# Changing a nanobody against PqqD, residue by residue

An asparagine in a short loop, between a strand and a helix, is the landmark of this site, which also offers nonpolar side chains and several arginines. The target is PqqD, the peptide chaperone of pyrroloquinoline quinone biosynthesis, from candidate-phyla bacteria. All structures and binding outcomes here were computed, not measured.

Target sequence: MSAVSPDNRPRLAPKARLRWDRKAARYMLLYPERGLVLNATAADVVQLCTGEHTVGVIVERLTAKYAAQPREAIEQEVLTFLTRMAERGLIRNGDD

Starting nanobody: DVQLVESGGGLVQAGGSLRVSCAASGRTSDLDVMGWFRQAPGKEREFVAAIRLSTGNTYYADSVKGRFTISRDSAKNTVYLQMNSLKPEDTAVYYCAADELHVLINSASLAEAEYWGQGTQVTVSS

Here is the predicted structure of the unmutated complex.
């Protein structure tokens, strides 16, 4: 297990895909074992996990969208979320 | 595959204290977010408090800050809500919610949780 850092460029693992669930009006992350419901903020993060963006850029974009919240809190939550995703093999880190 | 059971609700006088608990069972190793919502009769369910199990970071609704404290047990499958300085407007059914992969940044974050308990009634008499 490795912690995700702001310099990483996370990419959604090939086995996982993001799907909009029309019935529930929310995103789900589908992978072979099952689907996971994502809250709107988690879905925003996963949509940016293309390998093209650093975690720092992802945090910056969420901070702009959720301006009422301290950047440090958003950064901590994004890093925690991505680390948990990586531990489960749902994302891959591009850069160190 | 995850069950949440609340306990500890009851009747308490205004100004009093009460602790409610939520125990998770089943496939709990993947849970990382737990928290509390409440719903008073005729009102929408509202966020109360949440905790990130892996870090211990906590989040509170403005209406309960300074009065309520959320905490977790060492096994990270039970959370508690210590409610102090209770007011009649805190009267509600308190629901536990839990999820695996959320980003907790505001009061709405846990509202989309997959797992919910059946609720425990808290009644604050004036």
């Amino acid at each position: 297990m490795s912690a995700v850092s702001p310099d990483n460029r996370p990419r959604l693992a090939p086995k996982a895909r993001l799907r909009w669930d029309r019935k529930a009006a929310r995103y789900m992350l589908l992978y072979p074992e099952r689907g996971l419901v994502l809250n709107a903020t988690a879905a925003d993060v996963v949509q940016l996990c293309t390998g093209e963006h650093t975690v720092g850029v992802i945090v910056e974009r969420l901070t702009a969208k959720y301006a009422a919240q301290p950047r440090e809190a958003i950064e901590q939550e994004v890093l925690t979320f991505l680390t948990r995703m990586a531990e489960r093999g749902l994302i891959r880190n591009g850069d160190d | 595959d995850v069950q949440l059971v609340e306990s500890g609700g009851g009747l308490v006088q205004a100004g009093g204290s009460l602790r409610v608990s939520c125990a998770a069972s089943g496939r709990t190793s993947d849970l990382d977010v737990m928290g509390w919502f409440r719903q008073a009769p005729g009102k929408e369910r509202e966020f109360v408090a949440a905790i990130r199990l892996s870090t211990g970071n906590t989040y509170y609704a403005d209406s309960v800050k300074g009065r309520f404290t959320i905490s977790r047990d060492s096994a990270k499958n039970t959370v508690y809500l210590q409610m102090n300085s209770l007011k009649p407007e805190d009267t509600a059914v308190y629901y536990c919610a839990a999820d695996e992969l959320h980003v907790l940044i505001n009061s709405a974050s846990l509202a989309e949780a997959e797992y919910w308990g059946q609720g425990t009634q808290v009644t604050v008499s004036s």

Numbering runs sequentially along each chain and follows no antibody scheme. The 126-residue binder began with all three binding loops engaged. CDR1 faced the target's Arg34, Arg84 and Arg88, CDR2 met the helix bearing target Glu77, and CDR3 spread around target Asn39. Each design was made from the best design so far, initially the starting nanobody, and compared with it.

## Glu100 to Gln and Asn106 to Leu

Changing Glu100 to Gln and Asn106 to Leu in CDR3 lowered predicted affinity. Glu100 had formed salt bridges with target Arg34 and Arg88, while Asn106 only grazed target Tyr66 and Gln69. Losing the charge may have mattered, but the new complex could not be modelled reliably.

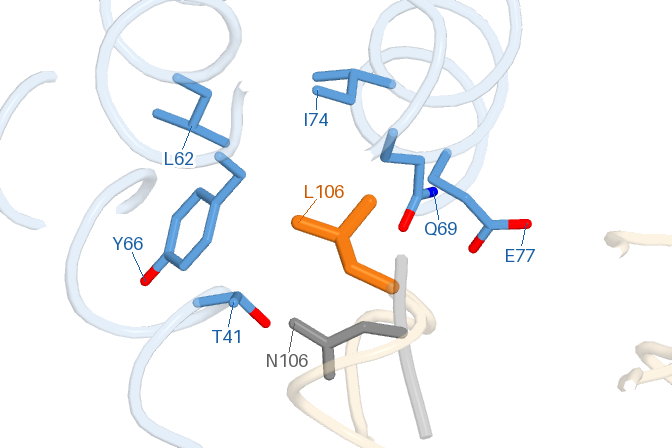
Binder Asn106 to Leu, with the old side chain gray, the new one orange, and target residues including Tyr66 and Gln69 blue. The close-ups each come from a single predicted structure, whose polar contacts are dashed; the discussion ignores those that don't recur across predictions.

## Glu100 to Trp and His102 to Tyr

With Glu100 to Trp and His102 to Tyr, the nanobody was predicted to bind worse. These CDR3 changes removed the same acid and enlarged the ring that had rested against target Asn39. The binder's placement was uncertain, leaving the new contacts unknown.

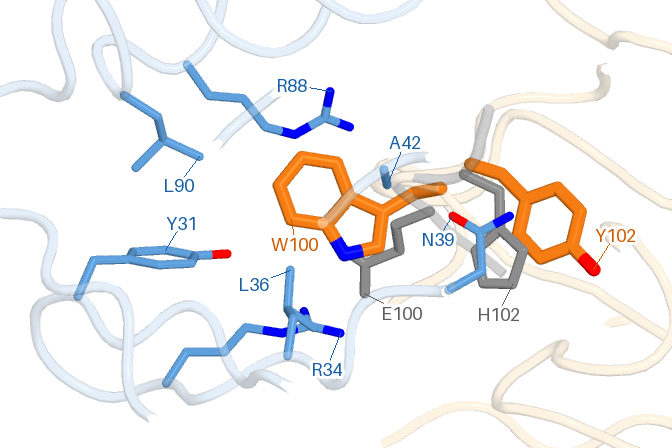
Binder Glu100 to Trp and His102 to Tyr, with target Arg34, Asn39 and Arg88.

## Asn57 to Ile and Leu104 to Glu

Asn57 to Ile in CDR2 and Leu104 to Glu in CDR3 were together expected to hurt. Ile57 still touched target Gln76 but lost the hydrogen bond to it. Glu104 kept leucine's backbone hydrogen bond and contact with target Glu77, placing two acids together. Either the lost bond or charge repulsion could be responsible.

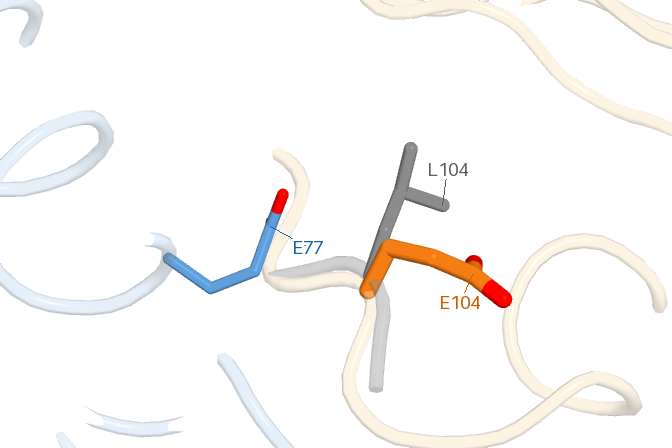
Binder Leu104 to Glu beside target Glu77.

## Arg52 to Thr

Changing Arg52 to Thr in CDR2 left predicted affinity about the same. Arginine had made a salt bridge to target Glu77 and leaned on target Thr80. Afterwards, binder Thr52 and Asn57 both hydrogen-bonded to that glutamate, perhaps compensating. The change was not kept.

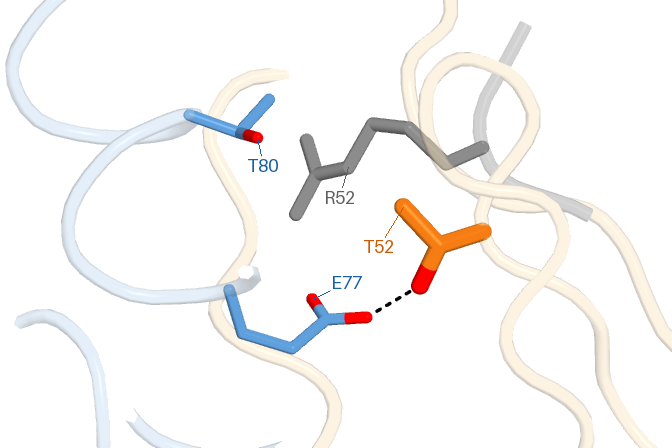
Binder Arg52 to Thr, with target Glu77 and Thr80.

## Tyr115 to Asn

Tyr115 to Asn was expected neither to help nor to hurt, and was set aside. Neither side chain at this CDR3 position made lasting contact with the target, which probably explains the indifference.

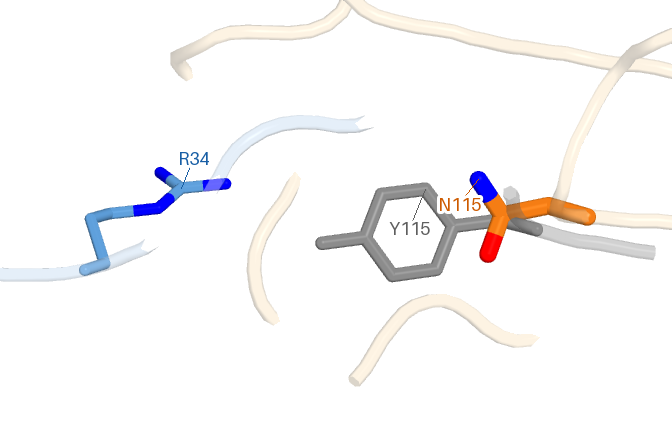
Binder Tyr115 to Asn, with target Arg34.

## Val103 to Arg and Asn106 to His

After Val103 to Arg and Asn106 to His in CDR3, predicted affinity was far lower. Valine had nestled among target Thr41, Ala42 and Phe81, its backbone hydrogen-bonded to target Asn39. A long, charged arginine plausibly could not fit there, although no dependable structure emerged to show this.

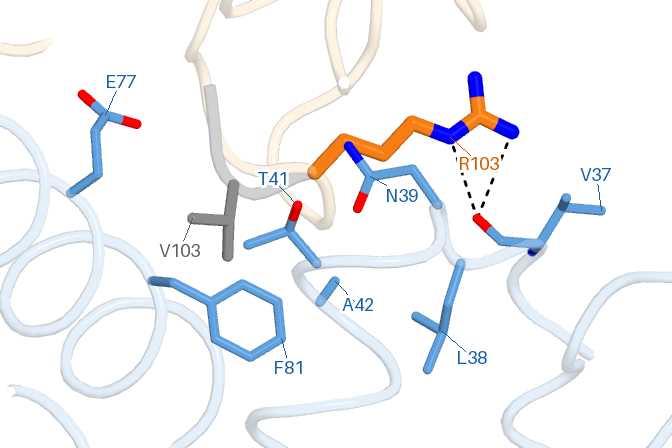
Binder Val103 to Arg among target Asn39, Thr41, Ala42 and Phe81.

## Val103 to Arg and Leu104 to Val

The design pairing Val103 to Arg with Leu104 to Val was predicted to bind much worse. It also shortened the side chain lying against target Glu77, and again the binder could not be placed with confidence. Arg103, common to both designs, was the likeliest cause, but it was never tried alone.

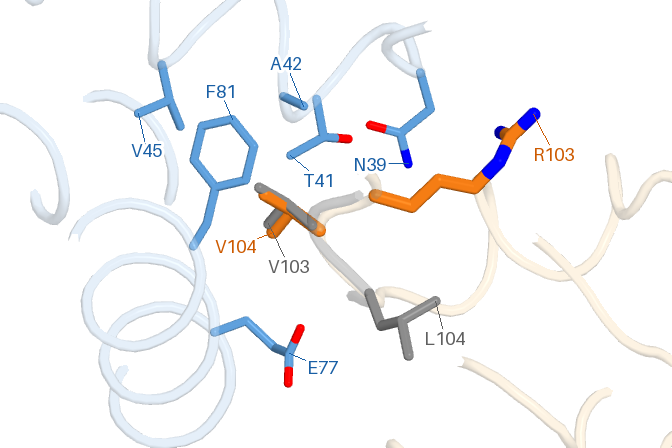
Binder Val103 to Arg and Leu104 to Val, with target Ala42, Glu77 and Phe81.

## Glu100 to Trp

On its own, Glu100 to Trp made the modelled interface deteriorate. Tryptophan preserved the contact with target Leu36 but gave up the salt bridges to target Arg34 and Arg88. New contacts elsewhere in CDR3 did not make up the difference, suggesting that charge served this position better than bulk.

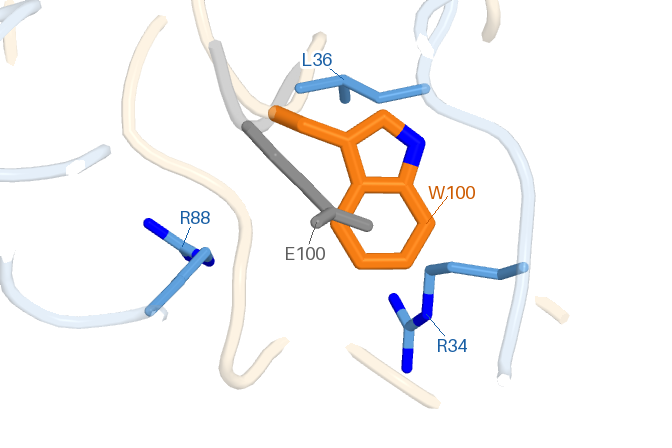
Binder Glu100 to Trp, with target Arg34, Leu36 and Arg88.

## Asn57 to Met and His102 to Ser

Predicted affinity hardly moved with Asn57 to Met and His102 to Ser. Met57 lost the hydrogen bond to target Gln76, and Ser102 merely brushed target Asn39 and nearby residues. Neither original contact therefore seemed essential. The starting nanobody remained the best design so far.

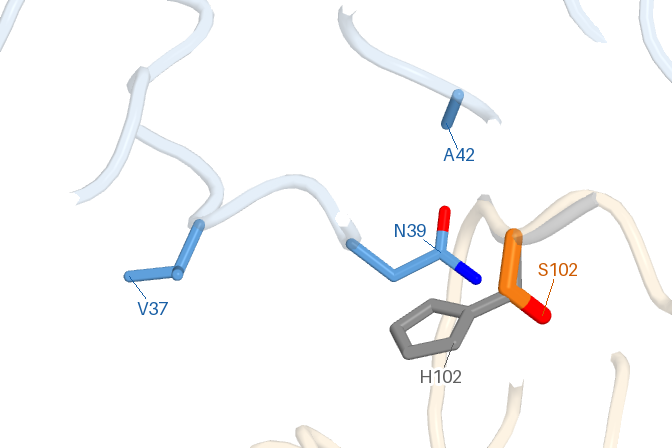
Binder His102 to Ser, with target Val37, Asn39 and Ala42.

## Asp30 to Trp and His102 to Met

Asp30 to Trp in CDR1 and His102 to Met in CDR3 raised predicted affinity, and both were carried forward. Trp30 surrendered aspartate's salt bridges to target Arg34 and Arg88 but still lay against the latter. Met102 touched target Asn39 as histidine had, and binder Leu101 gained contact with target Arg84 and Arg88. Aromatic rings can stack favorably with arginine, which may have contributed, though neither change was isolated.

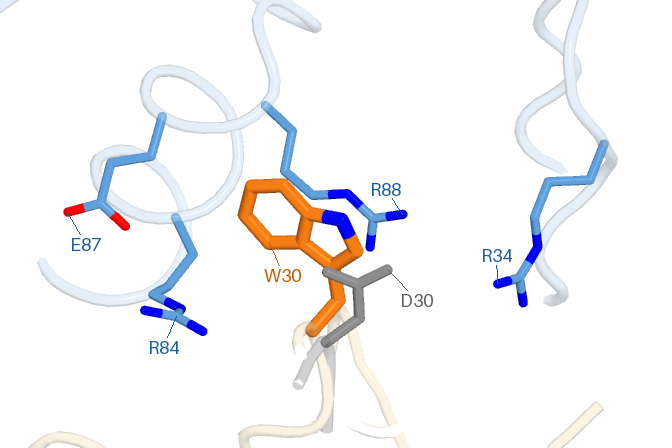
Binder Asp30 to Trp, with target Arg34, Arg84, Glu87 and Arg88.

## Leu101 to Gly

The modelled interface improved with Leu101 to Gly in CDR3, giving a new best design so far. Leucine had contacted target Leu36, Phe81, Arg84, Met85 and Arg88. Glycine instead formed a hydrogen bond between its backbone and that of target Asn39. Binder Trp30 now reached target Leu36 and Leu90, although binder Glu100 lost its salt bridge to target Arg88. Removing the side chain probably let the loop settle closer and made room for the tryptophan.

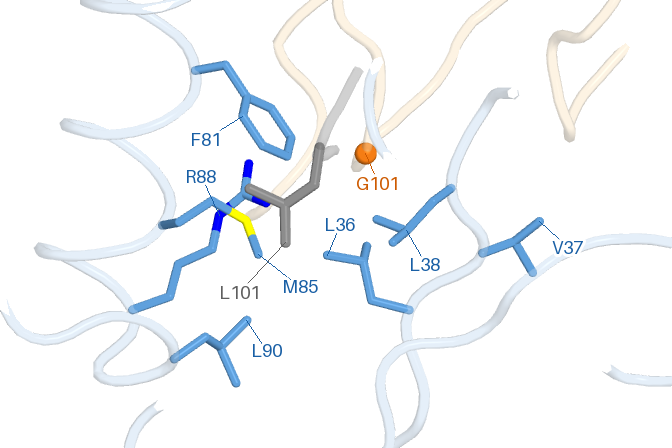
Binder Leu101 to Gly, with target Leu36, Phe81, Met85 and Arg88.

## Leu104 to Ile and Glu114 to Val

Together, Leu104 to Ile and Glu114 to Val in CDR3 were expected to help, and both were kept. Their partners stayed the same: target Glu77 for Ile104 and target Val37 for Val114. Binder Glu112 gained a hydrogen bond to target Asn39, while binder Asn57 lost one to target Gln76. Valine may suit its nonpolar partner better than an acid did, but the credit could not be divided.

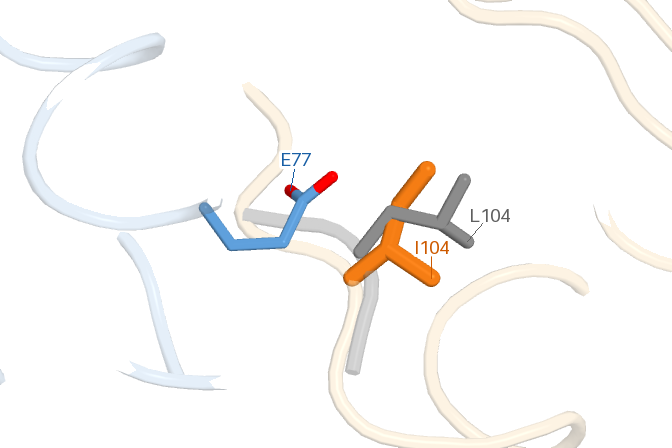
Binder Leu104 to Ile beside target Glu77.

## Glu112 to Asn

Changing Glu112 to Asn in CDR3 sharply lowered predicted affinity. Glutamate had hydrogen-bonded to target Asn39 and the backbone of target Ala40, whereas asparagine retained only a backbone bond to target Arg26. Binder Val103 and Ile104 also lost their original backbone bonds. An acid suits the exposed backbone amides at the start of a helix, and the shorter, neutral residue probably could not anchor the loop there.

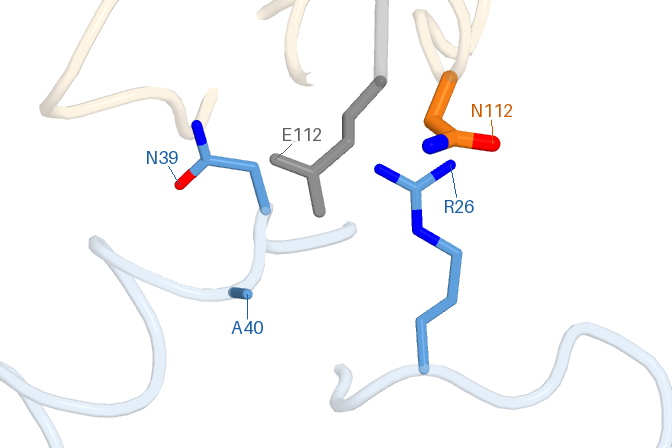
Binder Glu112 to Asn, with target Arg26, Asn39 and Ala40.

## Gly101 to Gln

With Gly101 to Gln, the nanobody was predicted to bind far worse. Glutamine touched target Leu36, Phe81, Met85 and Arg88, much as leucine once had. However, the hydrogen bonds to target Asn39 from binder positions 101 and 112 disappeared. The close backbone approach apparently mattered more than added side-chain contact.

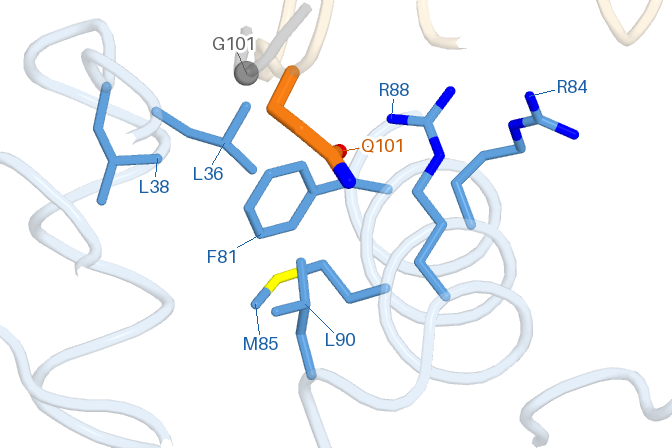
Binder Gly101 to Gln, with target Leu36, Phe81, Met85 and Arg88.

## Ile104 to Gly and Val114 to Glu

Ile104 to Gly, combined with Val114 to Glu, made the modelled interface deteriorate greatly. Gly104 kept the backbone bond to target Glu77 but had no side chain to rest there, and binder Ile105 lost its packing against target Thr41, Tyr66 and Gln69. Glu114 still met target Val37. Glycine may have loosened the loop, though the restored acid could share the blame.

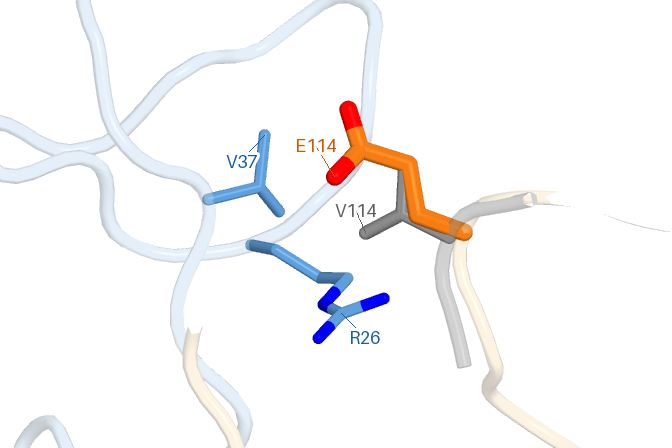
Binder Val114 to Glu, with target Arg26 and Val37.

## Trp30 to Arg and Leu31 to Asp

The CDR1 changes Trp30 to Arg and Leu31 to Asp were expected to hurt badly. Tryptophan had covered target Arg34, Leu36, Arg88 and Leu90. Arginine abandoned both leucines and brought positive charge near both arginines, a likely penalty. Binder Leu31 had only skimmed target Arg84, and Asp31 found no stable partner.

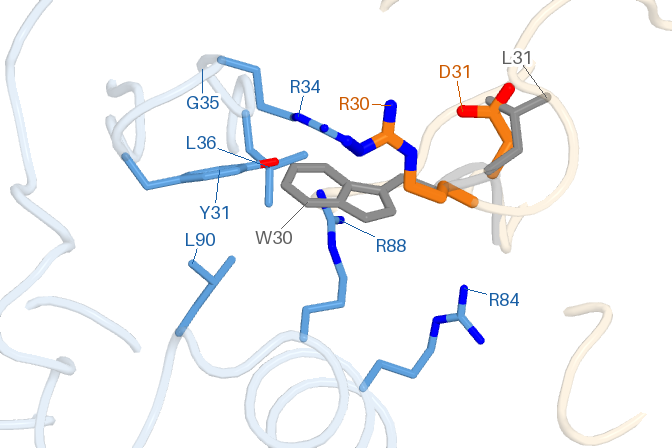
Binder Trp30 to Arg and Leu31 to Asp, with target Arg34, Leu36, Arg84 and Arg88.

## Gly101 to Arg and Ile105 to Met

Following Gly101 to Arg and Ile105 to Met in CDR3, predicted affinity was much lower. Arg101 lost the backbone bond to target Asn39 and sat near the like charges of target Arg84 and Arg88. Met105 retained most of isoleucine's contacts, so the arginine seemed the likelier cause, consistent with the glutamine result.

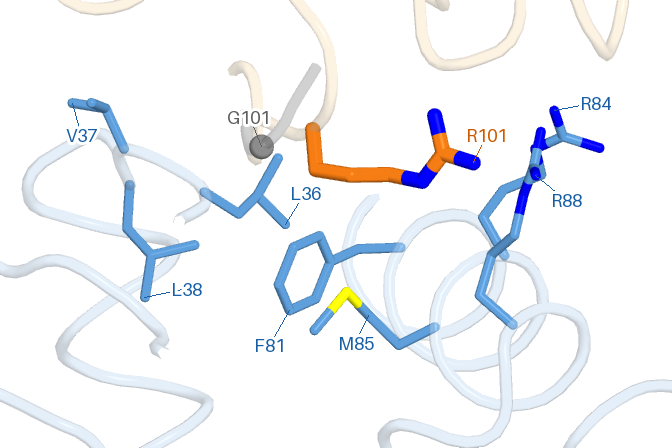
Binder Gly101 to Arg, with target Leu36, Phe81, Arg84 and Arg88.

## Asp32 to Pro and Thr55 to Leu

The design carrying Asp32 to Pro in CDR1 and Thr55 to Leu in CDR2 was predicted to bind far worse. Asp32 had formed a salt bridge with target Arg84, while Thr55 scarcely reached target Thr80. Proline removed the charge and may have distorted the loop, but the predicted arrangement was too uncertain to tell.

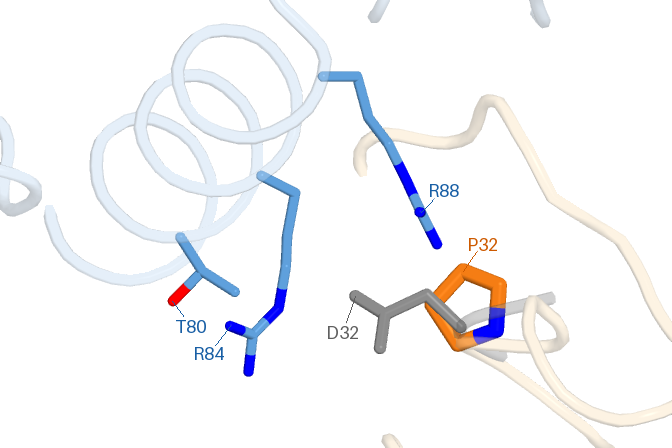
Binder Asp32 to Pro, with target Thr80, Arg84 and Arg88.

## The final design

The best design overall combined Asp30 to Trp, Leu101 to Gly, His102 to Met, Leu104 to Ile and Glu114 to Val. It was predicted to bind far better than the starting nanobody, with a confidently modelled interface.

Final sequence: DVQLVESGGGLVQAGGSLRVSCAASGRTSWLDVMGWFRQAPGKEREFVAAIRLSTGNTYYADSVKGRFTISRDSAKNTVYLQMNSLKPEDTAVYYCAADEGMVIINSASLAEAVYWGQGTQVTVSS

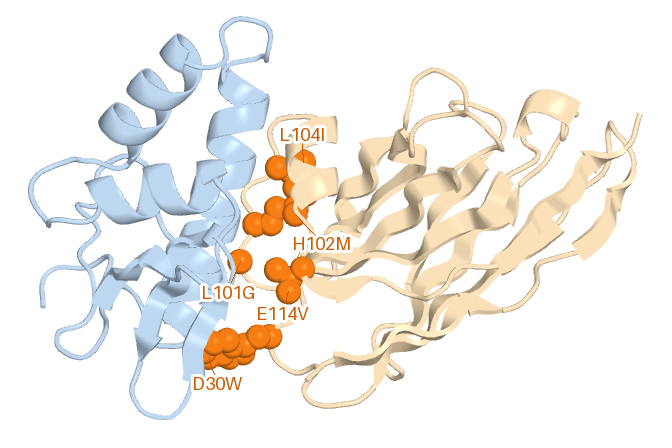
The final complex, with the target pale blue, the binder pale orange and the changed side chains as orange spheres.

## What this target wants from a binder

The predictions favored a CDR3 fastened around target Asn39, through the backbones of binder Gly101 and Val103 and the side chain of Glu112. Position 101 did best with no side chain at all. Compact, branched nonpolar residues at binder positions 103, 104, 105 and 114 supplied the surrounding packing.

Against the target's arginines, the predictions favored a mixture of ring and charge: binder Trp30 reaching target Leu36 and Leu90, with the binder acids Asp32 and Glu100 paired to target Arg84 and Arg34, respectively. Binder positions 52, 57, 102 and 115 appeared more tolerant.

The predictions argued against bulk at binder position 101 and against removing the acids at 100 or 112. Less directly, since these came in paired changes, they disfavored arginine at 30 or 103, glycine or glutamate at 104, and proline at 32.